# An antibody Fv against an Hsp20/alpha crystallin family protein

A protein surface that mixes hydrophobic side chains, charges and exposed backbone poses a chemical problem: a binder must cover the nonpolar atoms while supplying partners for the polar groups it takes away from water. The site considered here, on an Hsp20/alpha crystallin family protein from Actinomycetota, spread such a mixture across strands, loops and a short helix.

Target sequence: MPRRDLYVDWSRTRYVTRRESGFSPNIDVYYCGEPQRAIVKVDLAGVKLSEVGIEVSGRHLAIIGERHVQETEGRVYQQVEIPSGQFRRVVEFQVEVDAEAASATYEDGILRIELPLRDPSETTRRVPIGRK

Starting Fv: VH: EVQLVQSGAEVKKPGSSVKVSCKASGGSLSDYVISWVRQAPGQGLEWMGGIIPLIGTTNYAQKFQGRVTITADESTSTAYMELSSLRSEDTAVYYCARRRFEIVKDGYESWGQGTLVTVSS VL: NFMLTQPHSVSESPGKTVTISCTRSSGSIGRGSVYWYQQRPGSAPTTVIYRNKKRPSGVPDRFSGSIDSSSNSASLTISGLKTEDEADYYCQSRDSSRGLSVFGGGTKLTVL

The two are predicted to dock like this:
């Protein structure tokens, strides 16, 4: 008498639908004194660096991008908690920052932005990014 | 695919105002830097000002401070430039341009087709 | 504020190389990214160089950009010059301290 293999009966499993509604990434913002600068850490795990945009203006830093879901049909989700889609975060500093001297690194899904402090107004410039 | 479509040509009298629109066709303005640039007949490009909609900041060239107002309406994906107290020397083609944020991403401009504004009495 | 100075016009024969300069009046040219635009009569400008030396998709590799800190200038170089390259060329850079942008005066390139 052959035995049948065990299987999961999906008809009795609670399903969730994945939705891409966008999100605001978690950040840390702090200041260091040697040299005087602002540090912004952004939790962007699973985000491709090519999908990240950064703009500095006066006392503001804007961080945008998208975390893609690579899922296709045929998946049945039990739980969906990792946010996906477009993301946006704006940071306002206590003082003006030097956008031209800004630098950034991206390692282990953490974007770390370093912005020297100054009194002059901000501008747009490319922030160098190092990768592991 | 995103294209910037500007409003049609206008003829204005000195002392009046003009408001030019710039609509992102098939796209959004919300994650971009939007600039307005004009070009008088036979002259070079002149930056007037810009807006970063996500932050809500505007910056204007000193020459236009007090006469220009740049706004963006995210619900319609449309930017606006209003220039008041028009003079004959304001006769120009007015361009909108949109670029992505520069850091890490490619940030070169996409331009609208231009809007001719003629100021004559 | 700073200014960007370009030659008013340049000319050169097909197949040759032309260089268009863009000199910054105050502050370092290296402080901001430099952009180059091509404009043909009756058309909107199009980008040929961004971020000092990068080319948008569809721009031939005979277009190149460079920065020279010693002369405080940027340059657009067009090698293998073609008659279709005849246009006005503008450089642009930003004033980081004021959130402003500045165009050069423009250069008319004639291909003879």
């Amino acid at each position: 008498m052959p035995r049948r293999d065990l299987y999961v009966d999906w008809s009795r499993t609670r399903y969730v639908t994945r939705r891409e509604s966008g999100f605001s990434p978690n950040i840390d913002v702090y200041y260091c004194g040697e040299p005087q600068r602002a540090i912004v850490k952004v939790d962007l795990a699973g985000v491709k660096l090519s999908e990240v945009g950064i703009e500095v203006s006066g006392r503001h830093l804007a961080i945008i991008g998208e975390r893609h879901v690579q899922e296709t049909e045929g998946r049945v989700y039990q739980q969906v908690e990792i946010p996906s889609g477009q993301f946006r975060r704006v940071v306002e500093f206590q003082v003006e920052v030097d956008a031209e001297a800004a630098s950034a690194t991206y390692e282990d899904g953490i974007l770390r932005i370093e912005l020297p402090l100054r009194d002059p107004s901000e501008t747009t410039r490319r922030v160098p990014i190092g990768r592991k | 695919e995103v294209q910037l479509v500007q409003s049609g040509a206008e003829v204005k009298k000195p002392g009046s105002s003009v408001k030019v629109s710039c609509k992102a066709s098939g796209g959004s303005l919300s994650d971009y830097v939007i600039s307005w640039v004009r070009q008088a007949p036979g002259q070079g490009l002149e930056w007037m000002g810009g807006i970063i909609p996500l932050i809500g900041t505007t910056n204007y060239a000193q020459k236009f401070q007090g006469r220009v107002t740049i706004t963006a309406d995210e619900s319609t994906s449309t930017a606006y430039m209003e220039l008041s107290s028009l003079r004959s020397e304001d006769t120009a083609v007015y361009y909108c341009a949109r670029r992505r944020f520069e850091i890490v991403k490619d940030g070169y401009e996409s331009w609208g087709q231009g809007t001719l504004v003629t100021v004559s009495s | 504020n700073f200014m960007l100075t370009q030659p008013h016009s340049v000319s050169e024969s097909p197949g040759k190389t032309v260089t268009i300069s863009c000199t910054r009046s105050s502050g370092s040219i290296g402080r901001g990214s430099v952009y180059w635009y091509q404009q043909r009569p009756g058309s909107a400008p199009t980008t040929v160089i961004y971020r000092n030396k990068k080319r948008p998709s569809g721009v031939p590799d005979r277009f190149s950009g460079s920065i020279d800190s010693s002369s405080n200038s940027a340059s657009l170089t067009i090698s293998g010059l073609k008659t279709e390259d005849e246009a006005d060329y503008y450089c642009q850079s930003r004033d980081s301290s004021r959130g402003l942008s500045v165009f050069g005066g423009g250069t008319k390139l004639t291909v003879l």

Residues are numbered sequentially along each chain, without an antibody numbering scheme. Nothing was measured; all structures and effects on binding were computed predictions. Each mutant was compared with the reference, meaning the best design up to that point.

## Heavy-chain loops along the target's strands

The first mutant combined heavy-chain D31V in CDR-H1 with F101N in CDR-H3. D31 had lain against target I64 and formed a salt bridge with R88, while F101 had covered target G53, I54, E55, A62 and I64. The pair was predicted to weaken binding greatly and was dropped. No reliable complex could be modelled. Loss of the charge pair, the aromatic surface or both may have been responsible.

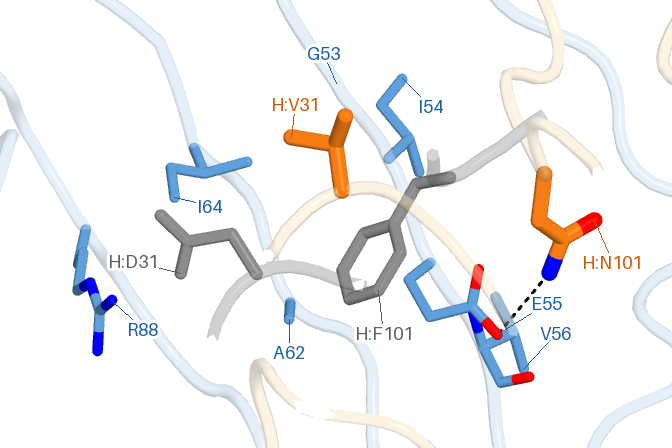
Heavy-chain D31V and F101N near target E55, I64 and R88, with old side chains gray, new ones orange and target residues blue. Only one of the repeated predictions is pictured each time, with dashes for its possible hydrogen bonds; some don't hold up in repeat predictions, and the text doesn't count them.

Heavy-chain K105N changed a CDR-H3 lysine that only grazed target S50 and E51. Predicted affinity was essentially unchanged, and lysine stayed. Asparagine brushed target S50, V52 and G53 just as lightly, suggesting that neither side chain contributed much.

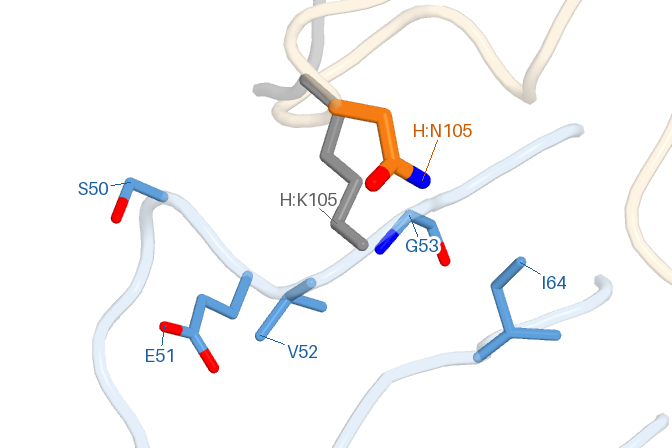
Heavy-chain K105N beside target S50, E51, V52 and G53.

Heavy-chain V104L lengthened the neighbouring residue, which had rested on target L49. This mutant was expected to be a stronger binder and became the reference. Leucine lay against target S103 and A104, while heavy-chain I103 gained contact with target V52 and lost its backbone hydrogen bond to I54. The longer side chain may have allowed the loop to settle more favorably.

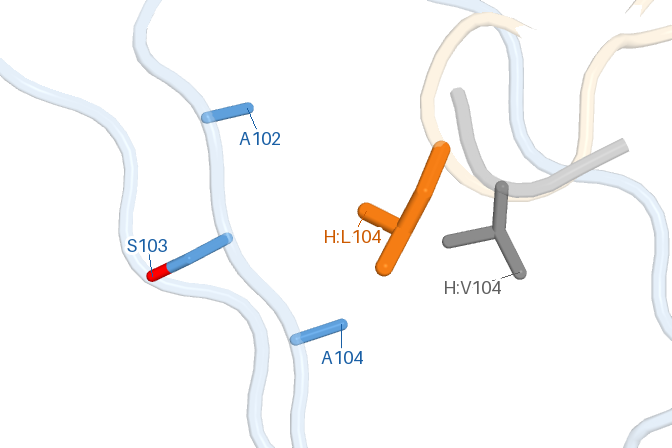
Heavy-chain V104L near target A102, S103 and A104, with the old binder superimposed on the new pose.

In CDR-H2, heavy-chain I52H and I55Y were made together. I52 had skimmed target E55 and S57, and I55 had sat against target H60, A62 and V90. Predicted affinity decreased sharply, so both isoleucines were retained. The mutant could not be placed on the target with confidence. Rings bearing polar groups may have fitted poorly here, but the effects of the two mutations could not be separated.

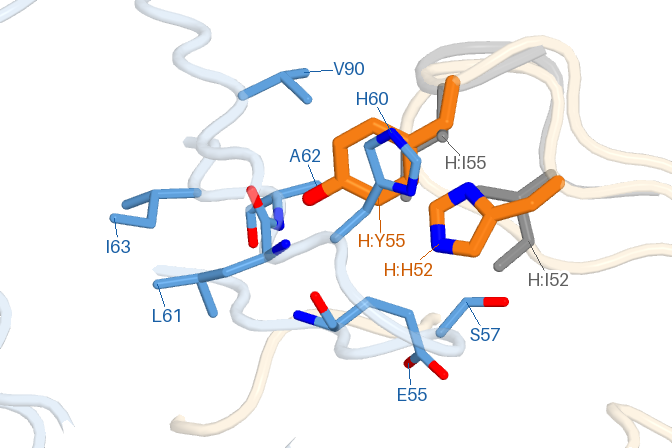
Heavy-chain I52H and I55Y, overlaid on the earlier design's pose, near target E55, S57, H60, A62 and V90.

## CDR-H3 and its surroundings

Heavy-chain E102K reversed the charge of a residue that lay near the like-charged target E55 and shared a backbone hydrogen bond with I54. The mutation was predicted to impair binding severely and was not kept. Lysine preserved the hydrogen bond and removed the apparent repulsion, so the contacts did not explain the result.

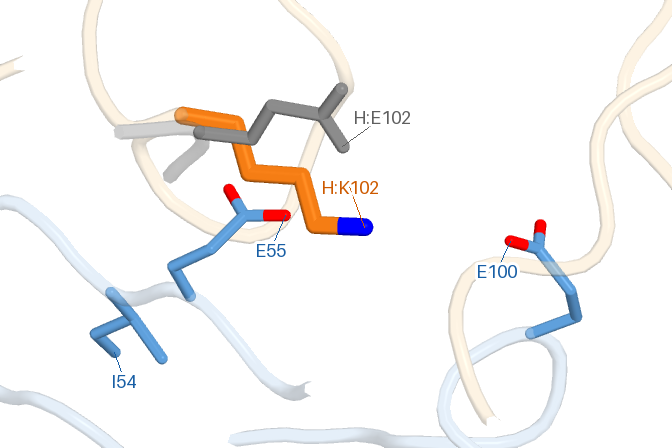
Heavy-chain E102K with target I54, E55 and E100.

Heavy-chain I103G removed the side chain that leaned on target V52. Predicted affinity increased, and the mutation joined V104L in the reference. Glycine made only glancing contact with target S50 and V52, but heavy-chain L104 now nestled against target E51, V52 and G53. Glycine's small size and backbone freedom probably let its neighbour reach this stretch; a residue can matter through how it positions another.

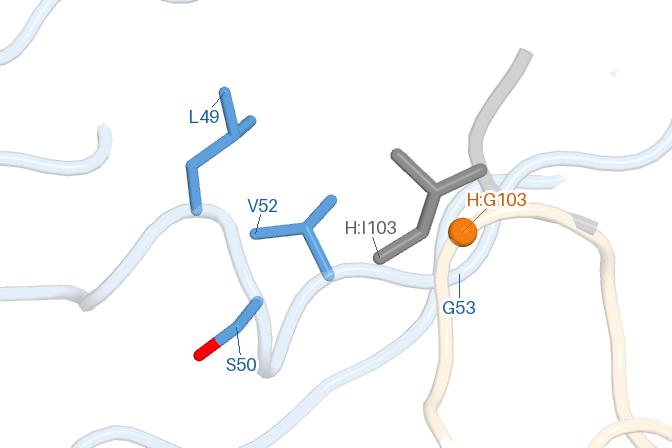
Heavy-chain I103G near target L49, S50, V52 and G53.

Heavy-chain F101A was paired with light-chain R98S in CDR-L3. The phenylalanine had spanned target G53 through E55, A62 and I64, whereas the arginine had stood near another positive charge, target R118. This mutant was expected to be a much weaker binder and was set aside. It gave no dependable pose. Removing the ring was a plausible cause, although neither mutation was tested alone.

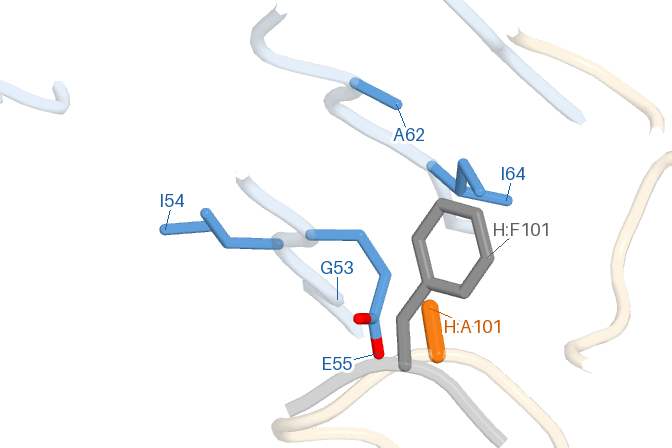
Heavy-chain F101A with target G53, I54, E55, A62 and I64.

Heavy-chain F101Y added a hydroxyl to the ring covering that same patch. Predicted affinity hardly moved, and phenylalanine remained. Tyrosine touched the same target residues, which suggested that the ring supplied the useful packing and the hydroxyl was merely tolerated.

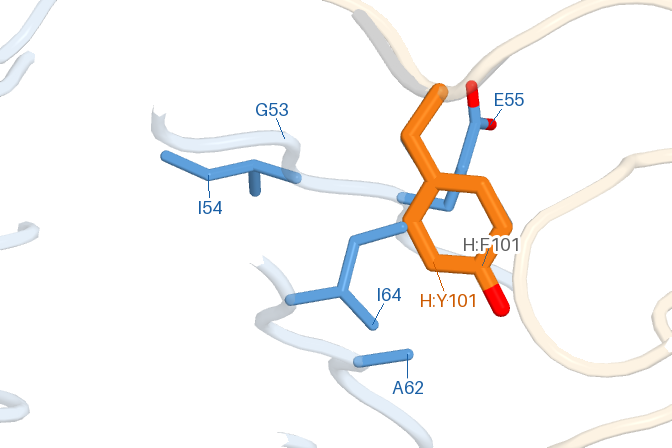
Heavy-chain F101Y with target G53, I54, E55, A62 and I64.

## CDR-H1 and CDR-H2 near target R88 and V90

Heavy-chain S30W enlarged a CDR-H1 serine that scarcely reached target R88. Binding was predicted to stay about the same, and the reference was unchanged. Tryptophan also made only marginal contact with R88, so its extra surface apparently went unused.

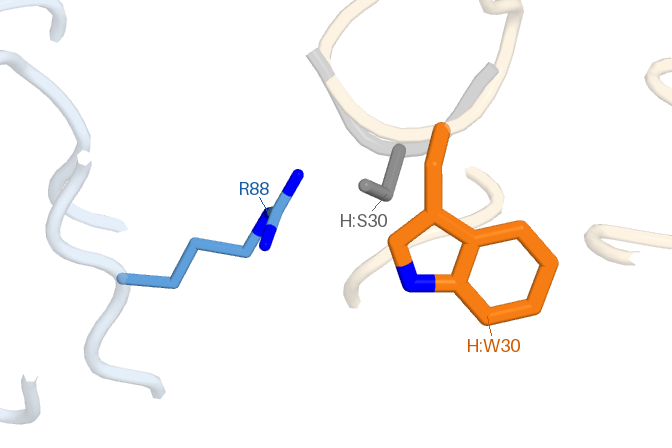
Heavy-chain S30W beside target R88.

Heavy-chain S30L and I55F changed that serine together with the isoleucine lying on target H60, A62 and V90. The combination was predicted to strengthen binding, and both mutations were carried forward. Leucine pressed against target R88, while phenylalanine kept the isoleucine's contacts and extended to E55, S57 and L61. Farther away, target E100 gained a salt bridge with light-chain R31 and hydrogen bonds with light-chain S97, while losing one with light-chain S96. Fuller coverage of the strands probably helped, but neither mutation could be credited alone.

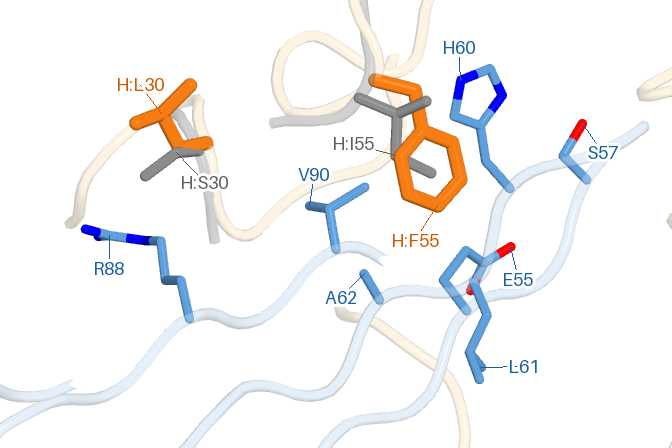
Heavy-chain S30L and I55F with target E55, S57, H60, L61, A62, R88 and V90.

## CDR-L3 at the short helix

Light-chain S97I replaced a serine that hydrogen-bonded to the backbone of target G58 and A99, as well as to E100 and R118, and also rested against R118. Predicted affinity decreased greatly, and serine was kept. Isoleucine touched target D98 and R118 but made none of those hydrogen bonds. The salt bridge from heavy-chain D31 to target R88 also vanished, as did a hydrogen bond from heavy-chain E102 to target E55. Nonpolar bulk apparently could not replace a small residue within a polar network.

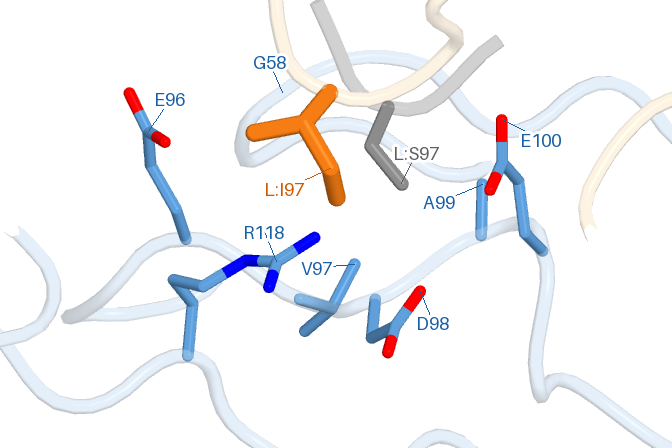
Light-chain S97I among target G58, D98, A99, E100 and R118.

Light-chain S96K altered the adjacent serine, whose backbone hydrogen-bonded to target E100. The mutant was expected to bind about equally well and was not adopted. Lysine retained the bond and lay alongside E100 without forming a salt bridge. The position was probably tolerant because its main interaction ran through the backbone.

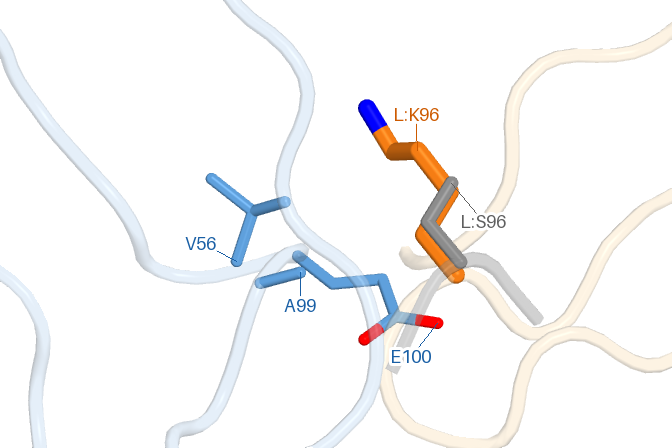
Light-chain S96K near target V56, A99 and E100.

## Around target E55

Heavy-chain R99Y replaced the CDR-H3 arginine that formed a salt bridge with target E55. It was predicted to weaken binding drastically, so arginine stayed. No trustworthy binding geometry emerged. A neutral, rigid ring was likely a poor substitute for a flexible cation beside this carboxylate.

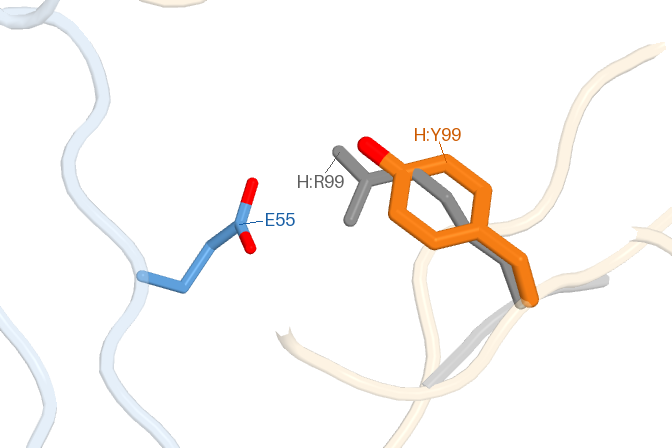
Heavy-chain R99Y beside target E55, with the mutant overlaid on the earlier design's pose.

Heavy-chain F55W enlarged the ring that covered target E55, S57, H60, L61, A62 and V90. This mutant was expected to be a far weaker binder and was discarded. The pose shifted, and tryptophan lacked the contacts with S57 and L61. The patch seemed able to seat isoleucine or phenylalanine more readily than a broad indole.

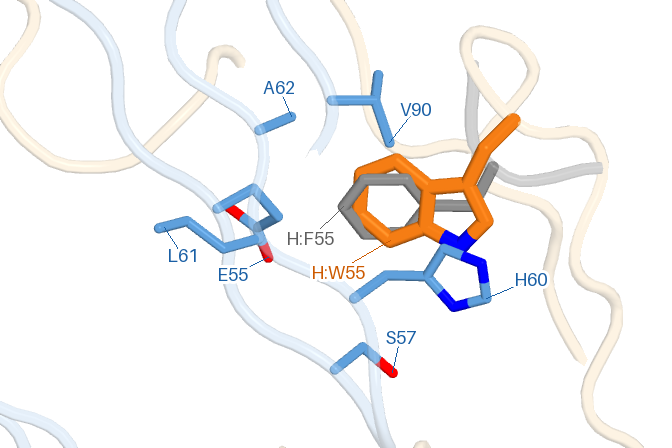
Heavy-chain F55W with target E55, S57, H60, L61, A62 and V90.

## Around target R118

Light-chain R98Y removed the positive charge that stood near target R118. Predicted affinity was little changed, and the reference stood. Tyrosine hydrogen-bonded to R118 and lay against it and target T123, but target E100 lost its salt bridge to light-chain R31 and its hydrogen bonds to light-chain S97. Gains and losses may have cancelled.

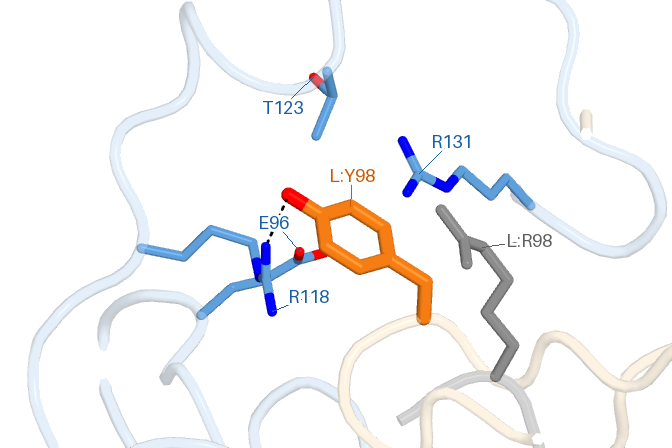
Light-chain R98Y near target E96, R118, T123 and R131.

## The whole interface

The best design carried heavy-chain S30L, I55F, I103G and V104L. Its interface was modelled with confidence, and it was expected to be a much stronger binder than the starting Fv.

Final Fv: VH: EVQLVQSGAEVKKPGSSVKVSCKASGGSLLDYVISWVRQAPGQGLEWMGGIIPLFGTTNYAQKFQGRVTITADESTSTAYMELSSLRSEDTAVYYCARRRFEGLKDGYESWGQGTLVTVSS VL: NFMLTQPHSVSESPGKTVTISCTRSSGSIGRGSVYWYQQRPGSAPTTVIYRNKKRPSGVPDRFSGSIDSSSNSASLTISGLKTEDEADYYCQSRDSSRGLSVFGGGTKLTVL

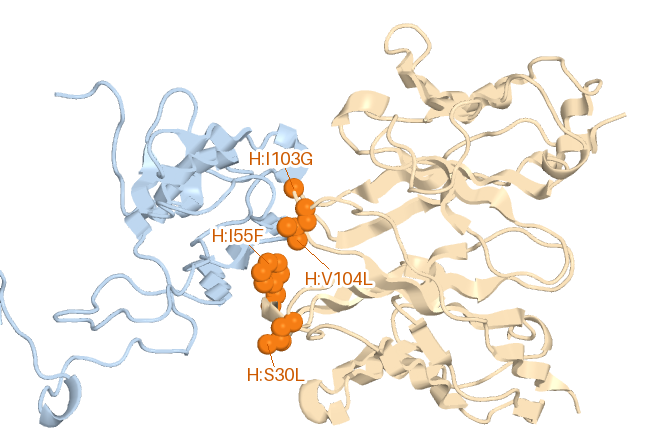
The final complex, with the target pale blue, the binder pale orange and side chains that differ from the start as orange spheres.

On the target's strands, the predictions favored a phenyl-sized ring at heavy-chain 55, phenylalanine or tyrosine at heavy-chain 101, and heavy-chain R99 opposite target E55. The preferred design also met target R88 with heavy-chain L30 and D31, though their separate contributions were unresolved. In CDR-H3, glutamate at 102, a flexible glycine at 103 and a hydrophobic leucine at 104 were favored. Near the target's helix the preference was polar, centred on the small, hydrogen-bonding light-chain S97.

The predictions argued against tryptophan at heavy-chain 55, tyrosine at 99, lysine at 102 and isoleucine at light-chain 97, and, less directly, against removing the ring at heavy-chain 101. Overall, they favored closely fitting hydrophobic groups on the strands, with the surrounding salt bridges and hydrogen bonds preserved.